Building a better antibody binder against a deazaflavin-dependent nitroreductase

Here is the target, a deazaflavin-dependent nitroreductase from Actinomycetes, possibly one domain of the full protein: MTDPRLSIRPPEWLKDVNAQIMSDPESSAAVLTVVGRRSGTPRRTPVTLYETEGSRYLVGGFPGADWVRNVRAAETAELSVAGTEERIRLVELDAASAEPILRAWPEVTPDGVAIMRDAGVIPDVTPDSLAAVAGLCPVFRVESA
And here is the starting binder, an antibody Fv with a heavy chain, HC, and a light chain, LC: VH: EVQLVESGGGLVQPGGSLRLSCAASGFKLSNLDIHWVRQAPGKGLEWVGLIYVQLGKAIYDPKFQDRATISADNSKNTAYLQMNSLRAEDTAVYYCAREFPLYLPYWGQGTLVTVSS VL: DIQMTQSPSSLSASVGDRVTITCRASRDLSIFLNWYQQKPGKAPKVLIYYTDRLYEGVPSRFSGSGSGTDYTLTISSLQPEDFATYYCLQSRNTPLTFGQGTKVEIK

Computed backbone of the complex, before any changes:
Amino acid sequence: MTDPRLSIRPPEWLKDVNAQIMSDPESSAAVLTVVGRRSGTPRRTPVTLYETEGSRYLVGGFPGADWVRNVRAAETAELSVAGTEERIRLVELDAASAEPILRAWPEVTPDGVAIMRDAGVIPDVTPDSLAAVAGLCPVFRVESA
Amino acid sequence: EVQLVESGGGLVQPGGSLRLSCAASGFKLSNLDIHWVRQAPGKGLEWVGLIYVQLGKAIYDPKFQDRATISADNSKNTAYLQMNSLRAEDTAVYYCAREFPLYLPYWGQGTLVTVSS
Amino acid sequence: DIQMTQSPSSLSASVGDRVTITCRASRDLSIFLNWYQQKPGKAPKVLIYYTDRLYEGVPSRFSGSGSGTDYTLTISSLQPEDFATYYCLQSRNTPLTFGQGTKVEIK
């Protein structure tokens, strides 16, 4: 039985926020560029980059987001932080390895997890609720390509 | 729980300097941008500047650019505002605030700076 | 820099009244106009973000609307605890700029 949350996309108003973030050359946002799986053209998305214990992670808080699907189809991507470009590979973690990253997500981006709740991805913003979506919300480890 | 606590306010002479601290808890400072906002007694809110903590880069309102420095120390989870060449009109409560992209949901309680002879 | 003009500067109203506060920007803000409430001796608290989104825990009598350069905060039925000063904030471009504030007094 397919979990219906797999098709949940970011809310439409978040597109305006993301566009403004990407239009600001002085923004501190991490920007992921990955080739669109259908268009074949570069797609840019602001992402939350979480660094812990010498490793860097991205979380797909909305399982149906285009960048999540594109990353799974792509061999490599580009990560831009503070104008510094890095060619990367994203390695999707299994549920057990993803669990501690998701458990930390409320502290990493409190307002981001509130949006996930309002979209129906999680019932509340507790660490236990984030951990429970391991395997639903993908976690990617960022590696240099 | 997200908290910001300012400190370092007090009485300062004109022409003097001070350094305000903004201690953060409930989130890692390096993941978010920190803003400084002030309010003179009986007046409105005035944006001073921000720091992009990951970059170590600060942006200021031009009014303050020549005498303000915003910085952060990730090991102490604390941001700072240094103000120099203080004048009486710099008397204000100084707040730090945490950005969620393109608005400020969390504010500290403020710290009062009085510039007087 | 984006100039913000907020009106009125003050108003007096009775409990139960509908209150409207406006902000006008010198340039298009897209959705990036936010509303704050401040009580004496306290830090500002966000009420509305991104023009019309109600922040968690804020009573539903508060609402925001607008587009382009003109934005409105509405209190549908004023309560005694709504005595405060209200500010708009444009967050589209640095330097961030606040409106001058509106003091709301309960008659």

Numbering runs straight along each chain as shown, not by an antibody scheme. Everything that follows, structures and outcomes alike, is computed rather than measured: these are predictions of binding, taken from a model's own judgment of the interface.

The site on the target has three parts. One is a helix carrying Trp13, Asp16, Val17, Gln20 and Ile21, with a greasy side and a polar side. Next comes a loop, Asp24 to Ser28, with acids at Asp24 and Glu26. The third is the stretch from Val108 to Asp118, which includes Asp111 and Arg117. In the starting model, the LC covers much of the first helix and reaches Arg117. The HC lies over the acidic loop with CDR-H2 and touches Asp111, Gln20 and Ile21 with CDR-H3. The starting design is our first running best, and each round is compared with the running best of its moment.

Round 1 combines HC N31I in CDR-H1, HC Y52W in CDR-H2 and LC E56W in CDR-L2. Our model suggests that this trio strongly hinders recognition of the target. Before the change, HC Tyr52 hydrogen-bonds to the backbone of target Glu26 and packs against Glu26, Ser27 and Ser28, LC Glu56 forms a salt bridge with target Arg117, and HC Asn31 makes only slight contact. Afterward, the model cannot place any of the three new side chains reliably. Losing the negative charge opposite Arg117 may contribute, but the mutations are not separated. The starting design stays the running best.

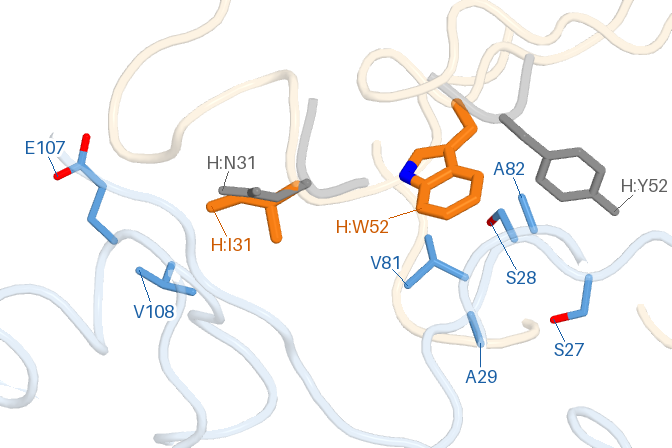
Close-up of HC Y52W and HC N31I, with old side chains in gray, new ones in orange, and target residues Ser27, Ser28, Ala29, Val81, Ala82, Glu107 and Val108 in blue. Only one of the repeated predictions is pictured each time, with dashes for its possible hydrogen bonds; only those that persist from model to model count as bonds in the text.

Round 2 turns to the LC, with F32S in CDR-L1 and Y50M in CDR-L2. The pair yields a binder that, compared to the running best, is predicted to grip the target less firmly. LC Phe32 packs on target Val17 and Gln20; Ser32 keeps only a hydrogen bond to Gln20. LC Met50 still packs on Trp13 and Val17, as Tyr50 does. A likely reason is that small, polar serine fills less of the greasy surface at Val17, although the methionine could also matter. The running best is unchanged.

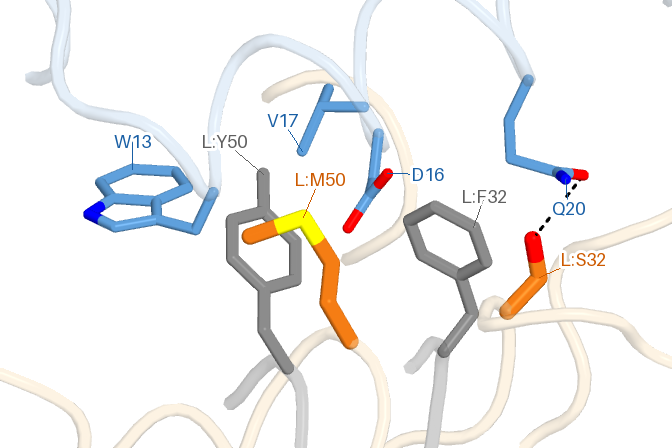
Close-up of LC Y50M and LC F32S, with target residues Trp13, Asp16, Val17 and Gln20.

In round 3 the binder is changed by HC Y52K, a single mutation in CDR-H2. What follows for binding is a predicted enhancement. Lys52 keeps the hydrogen bond to the backbone of target Glu26 and still packs on that residue, but gives up the tyrosine's packing on Ser27 and Ser28. The inference is that a positive charge suits this acidic loop better than a neutral ring. This design becomes the running best, and Lys52 is carried forward.

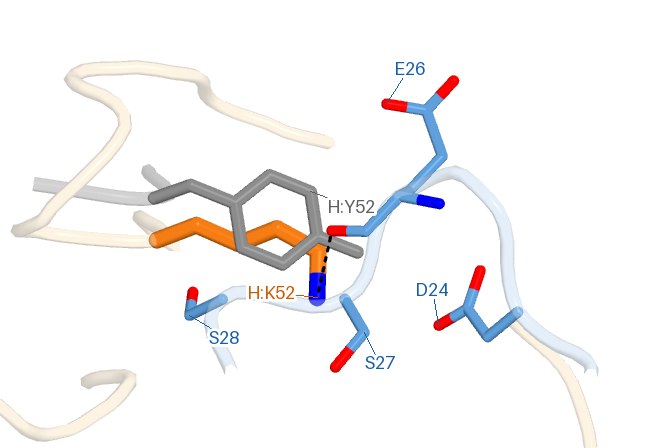
Close-up of HC Y52K, with target residues Asp24, Glu26, Ser27 and Ser28.

Round 4 joins three HC mutations: Q54P and L55R in CDR-H2, and L102F in CDR-H3. The triple variant, modelled in complex with the target, is seemingly a stronger binder. Leu55 packs on target Ser28 and Ala82; Arg55 forms a salt bridge with Glu26, hydrogen-bonds to the backbone of Ala82, and packs on both residues. Leu102 packs on Gln20 alone, while Phe102 reaches Val17, Gln20 and Ile21. Pro54 has no lasting contact, and Gln54 has little to lose. Elsewhere, HC Lys52 now pairs with Asp24. Arginine's charge beside Glu26 plausibly helps, but the three mutations share the credit. All three are carried forward in the new running best.

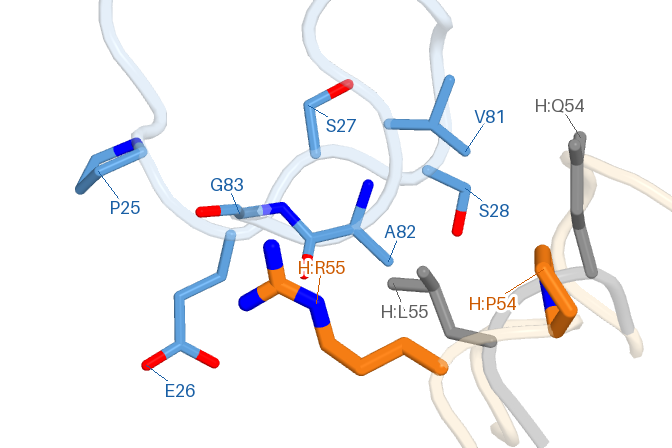
Close-up of HC L55R and HC Q54P, with target residues Pro25, Glu26, Ser27, Ser28, Val81, Ala82 and Gly83.

Round 5 makes one mutation, HC R55K, swapping one positive side chain for another. Relative to the running best, R55K makes the binder a poorer predicted binder of the target. Lys55 keeps the salt bridge with target Glu26 and the packing on Ala82. It hydrogen-bonds to the backbone of Pro25 instead of Ala82, and no longer packs on Glu26. HC Tyr106 also loses its hydrogen bond to Asp111. Charge alone, then, seems not to be enough; the larger arginine may simply cover more of the loop. Arg55 stays in the running best.

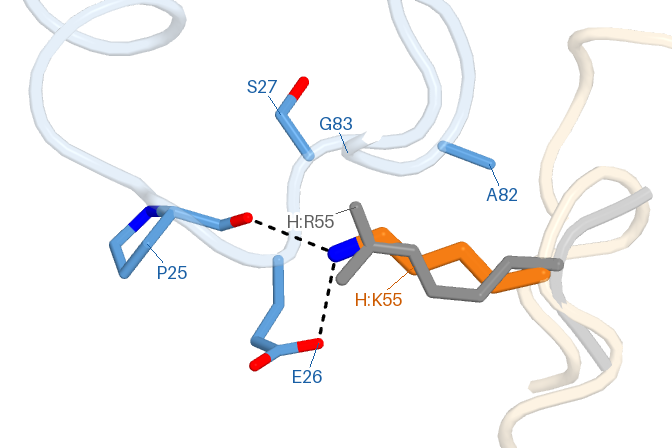
Close-up of HC R55K, with target residues Pro25, Glu26, Ser27, Ala82 and Gly83.

Round 6 pairs two CDR-H3 mutations, HC F100R and HC F102Y. With them, the binder may well bind the target less avidly, by the model's reckoning. Phe100 packs on target Asp111, Gly112 and Ile115. Arg100 instead gains a salt bridge with Asp111 and a hydrogen bond to Thr109, but packs only on Asp111. Tyr102 keeps Gln20 and Ile21 while losing Val17. The new charge pair evidently does not rescue the combination, perhaps because greasy contact is given up at both positions. Which mutation costs more is not resolved, and the running best keeps both phenylalanines.

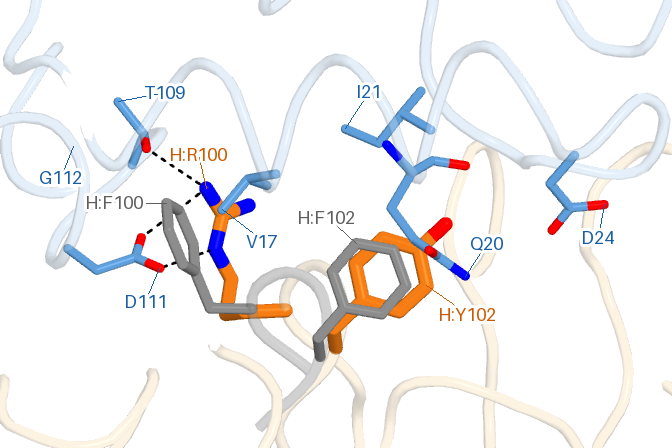
Close-up of HC F102Y and HC F100R, with target residues Val17, Gln20, Ile21, Asp24, Thr109, Asp111 and Gly112.

Round 7 makes LC Y50G in CDR-L2. Our model suggests that Y50G strongly hinders recognition of the target. Tyr50 packs on target Trp13 and Val17, and glycine, with no side chain to offer, leaves that spot without lasting contact. Neighbors shift: LC Tyr49 now packs on Trp13 and HC Pro101 on Val17, but HC Phe102 loses Gln20 and Ile21. The missing aromatic bulk is the likely cause. Tyr50 remains in the running best.

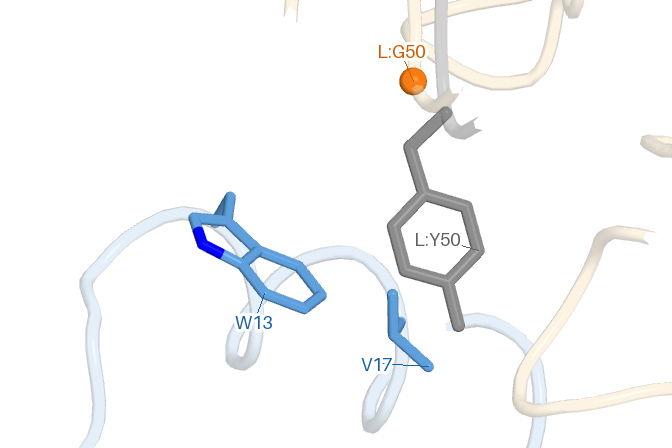
Close-up of LC Y50G, with target residues Trp13 and Val17.

Round 8 combines HC S30K in CDR-H1 with LC R92K in CDR-L3. The pair yields a binder that, compared to the running best, is predicted to grip the target more firmly. HC Ser30 has no steady contact, whereas Lys30 forms a salt bridge with target Glu51. LC Arg92 contacts Gln20 through both its backbone and its side chain; Lys92 keeps only the backbone hydrogen bond. The new opposite-charge pair at Glu51 is the more obvious gain, though the two mutations are not tested apart. Both enter the new running best.

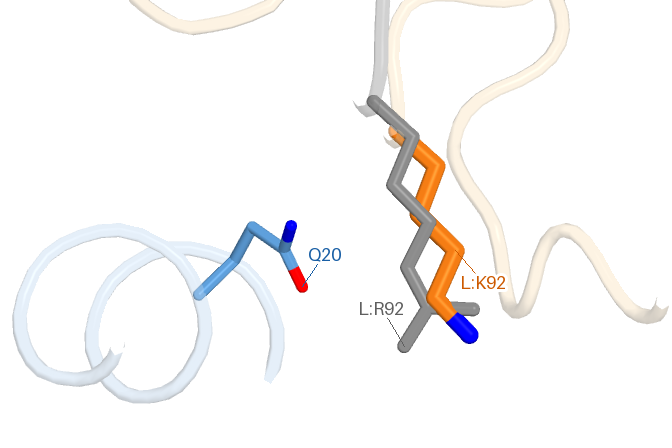
Close-up of LC R92K, with target residue Gln20.

In round 9 the binder is changed by HC R98I, in CDR-H3. What follows for binding is, by prediction, no clear net effect. In the starting model Arg98 pairs with target Asp111, but in the current running best it only grazes Pro110. Ile98 makes no lasting contact, and HC Tyr106 gains packing on Asp111. With so little contact to lose, a near-tie is unsurprising. The running best keeps Arg98.

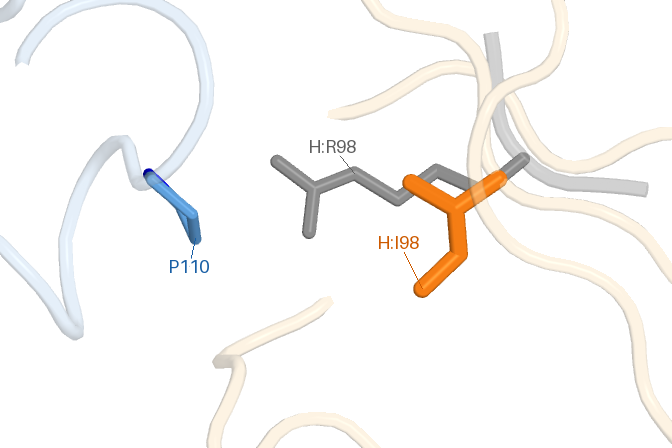
Close-up of HC R98I, with target residue Pro110.

Round 10 makes LC F32L in CDR-L1. This variant, modelled in complex with the target, is seemingly a weaker binder. Phe32 packs on target Val17 and Gln20; Leu32 keeps Gln20 alone. Nearby, LC Ile31 loses its packing on Asp16, and LC Lys92 loses its backbone hydrogen bond to Gln20. Leucine is greasy too, so the inference is that the broad aromatic ring matters here. Phe32 stays.

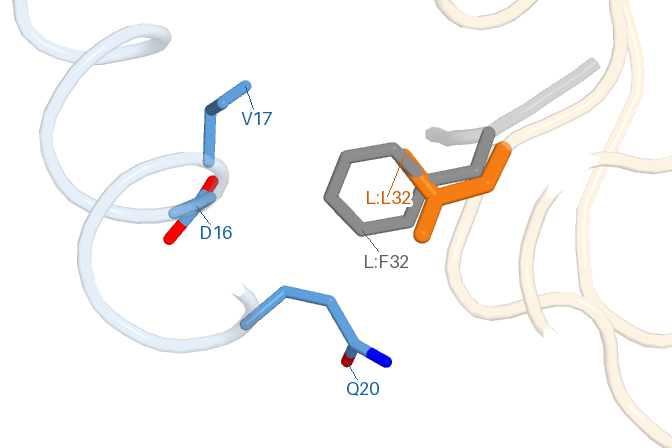
Close-up of LC F32L, with target residues Asp16, Val17 and Gln20.

Round 11 makes HC D33T in CDR-H1. Relative to the running best, D33T makes the binder a poorer predicted binder of the target. Yet Asp33 hydrogen-bonds to target Ser28, and so does Thr33. The listed contacts do not explain the drop, so we leave the cause open. Asp33 is retained.

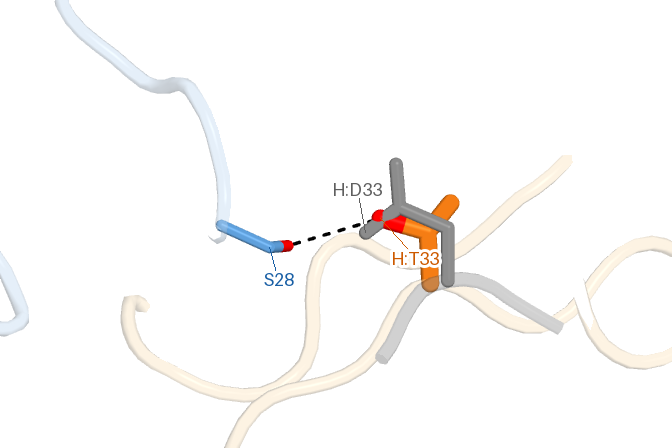
Close-up of HC D33T, with target residue Ser28.

Round 12 makes HC Y106L, at the end of CDR-H3. With Y106L, the binder may well bind the target about as before, according to the model. Tyr106 has a hydrogen bond to target Asp111, and Leu106, which cannot form one through its side chain, has no steady contact. That bond therefore seems to contribute little overall. The running best still carries Tyr106.

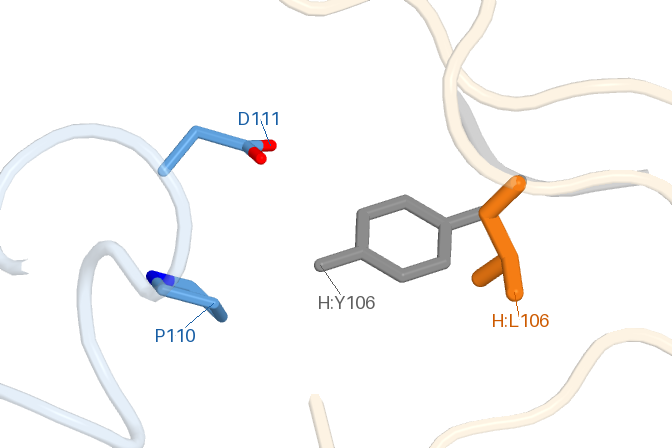
Close-up of HC Y106L, with target residues Pro110 and Asp111.

Round 13 brings together HC N31T in CDR-H1 and two CDR-L2 mutations, LC R53Y and LC E56Y. Our model suggests that the trio strongly hinders recognition of the target. LC Tyr53 still packs on target Trp13, as Arg53 does. LC Tyr56 packs on Arg117, replacing Glu56's salt bridge. HC Asn31 makes only slight contact, and Thr31 none that lasts. The salt bridge from HC Lys30 to Glu51 disappears as well, as does HC Tyr103's hydrogen bond to Asp111, while HC Arg98 regains its pairing with Asp111. Lost charge pairing is a reasonable suspect, but no single mutation can be blamed. The running best stands.

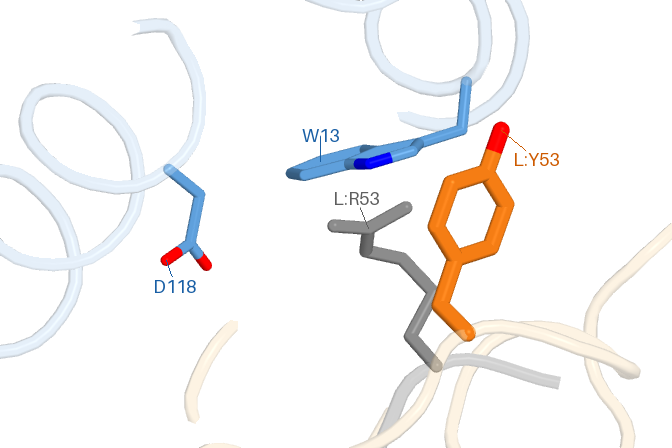
Close-up of LC R53Y, with target residues Trp13 and Asp118.

Round 14 makes HC P54N in CDR-H2. It yields a binder that, compared to the running best, is predicted to grip the target more firmly. Pro54 packs on target Ser28. Asn54 packs on Ser28 and Ala82 and adds a hydrogen bond to the backbone of Ser28, while neighboring HC Arg55 gains one to the backbone of Ser27. A polar side chain that can hydrogen-bond seems to suit this loop better than proline. Asn54 is carried forward.

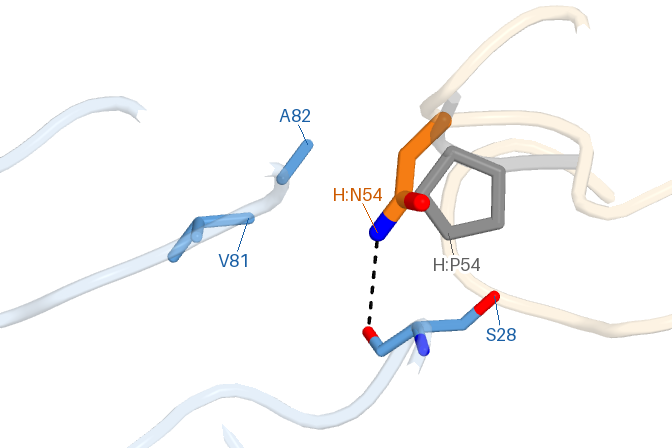
Close-up of HC P54N, with target residues Ser28, Val81 and Ala82.

That was the last round, and its design is the overall best, predicted to be far better than the start. It carries HC S30K, Y52K, Q54N, L55R and L102F, and LC R92K: VH: EVQLVESGGGLVQPGGSLRLSCAASGFKLKNLDIHWVRQAPGKGLEWVGLIKVNRGKAIYDPKFQDRATISADNSKNTAYLQMNSLRAEDTAVYYCAREFPFYLPYWGQGTLVTVSS VL: DIQMTQSPSSLSASVGDRVTITCRASRDLSIFLNWYQQKPGKAPKVLIYYTDRLYEGVPSRFSGSGSGTDYTLTISSLQPEDFATYYCLQSKNTPLTFGQGTKVEIK

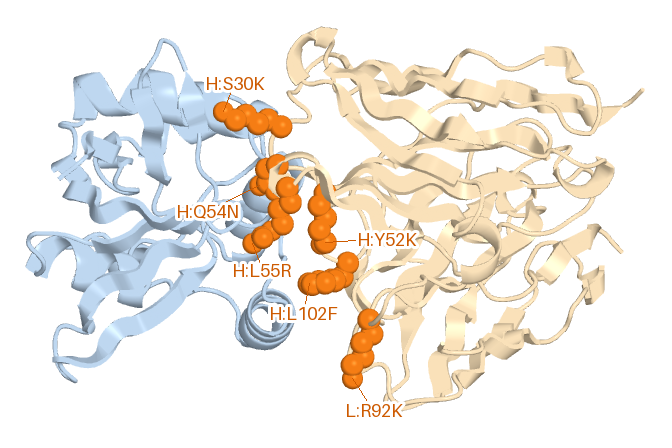
The whole final complex, target in pale blue and binder in pale orange, with the side chains that differ from the start shown as orange spheres.

So what does this target want from a binder? Over the acidic loop, the predictions favor positive side chains in CDR-H2. Lysine at HC position 52 improves on tyrosine by itself. At position 55, arginine is preferred to lysine, while its advantage over leucine comes only within a set. Between them, at position 54, asparagine is favored over proline. Lysine at HC position 30, facing Glu51, looks promising, but it arrives together with LC R92K.

On the first helix, the predictions favor aromatic side chains from the LC. Phe32 does better than leucine, and serine fares poorly within a pair. Tyr50 should not be cut back to glycine, and methionine there appears only in a losing pair. From CDR-H3, phenylalanines at 100 and 102 look like the safer choice, though their replacements were tested only together.

Keep HC Asp33, even though its contacts do not say why. Be wary of replacing LC Glu56, which faces Arg117: both aromatic substitutions there sit in badly losing sets, without being isolated. HC positions 98 and 106 look more tolerant, at least for the single changes seen here. The broad lesson is to match charge at the acidic loop, keep aromatic bulk on the greasy helix, and not expect a new salt bridge to make up for lost packing.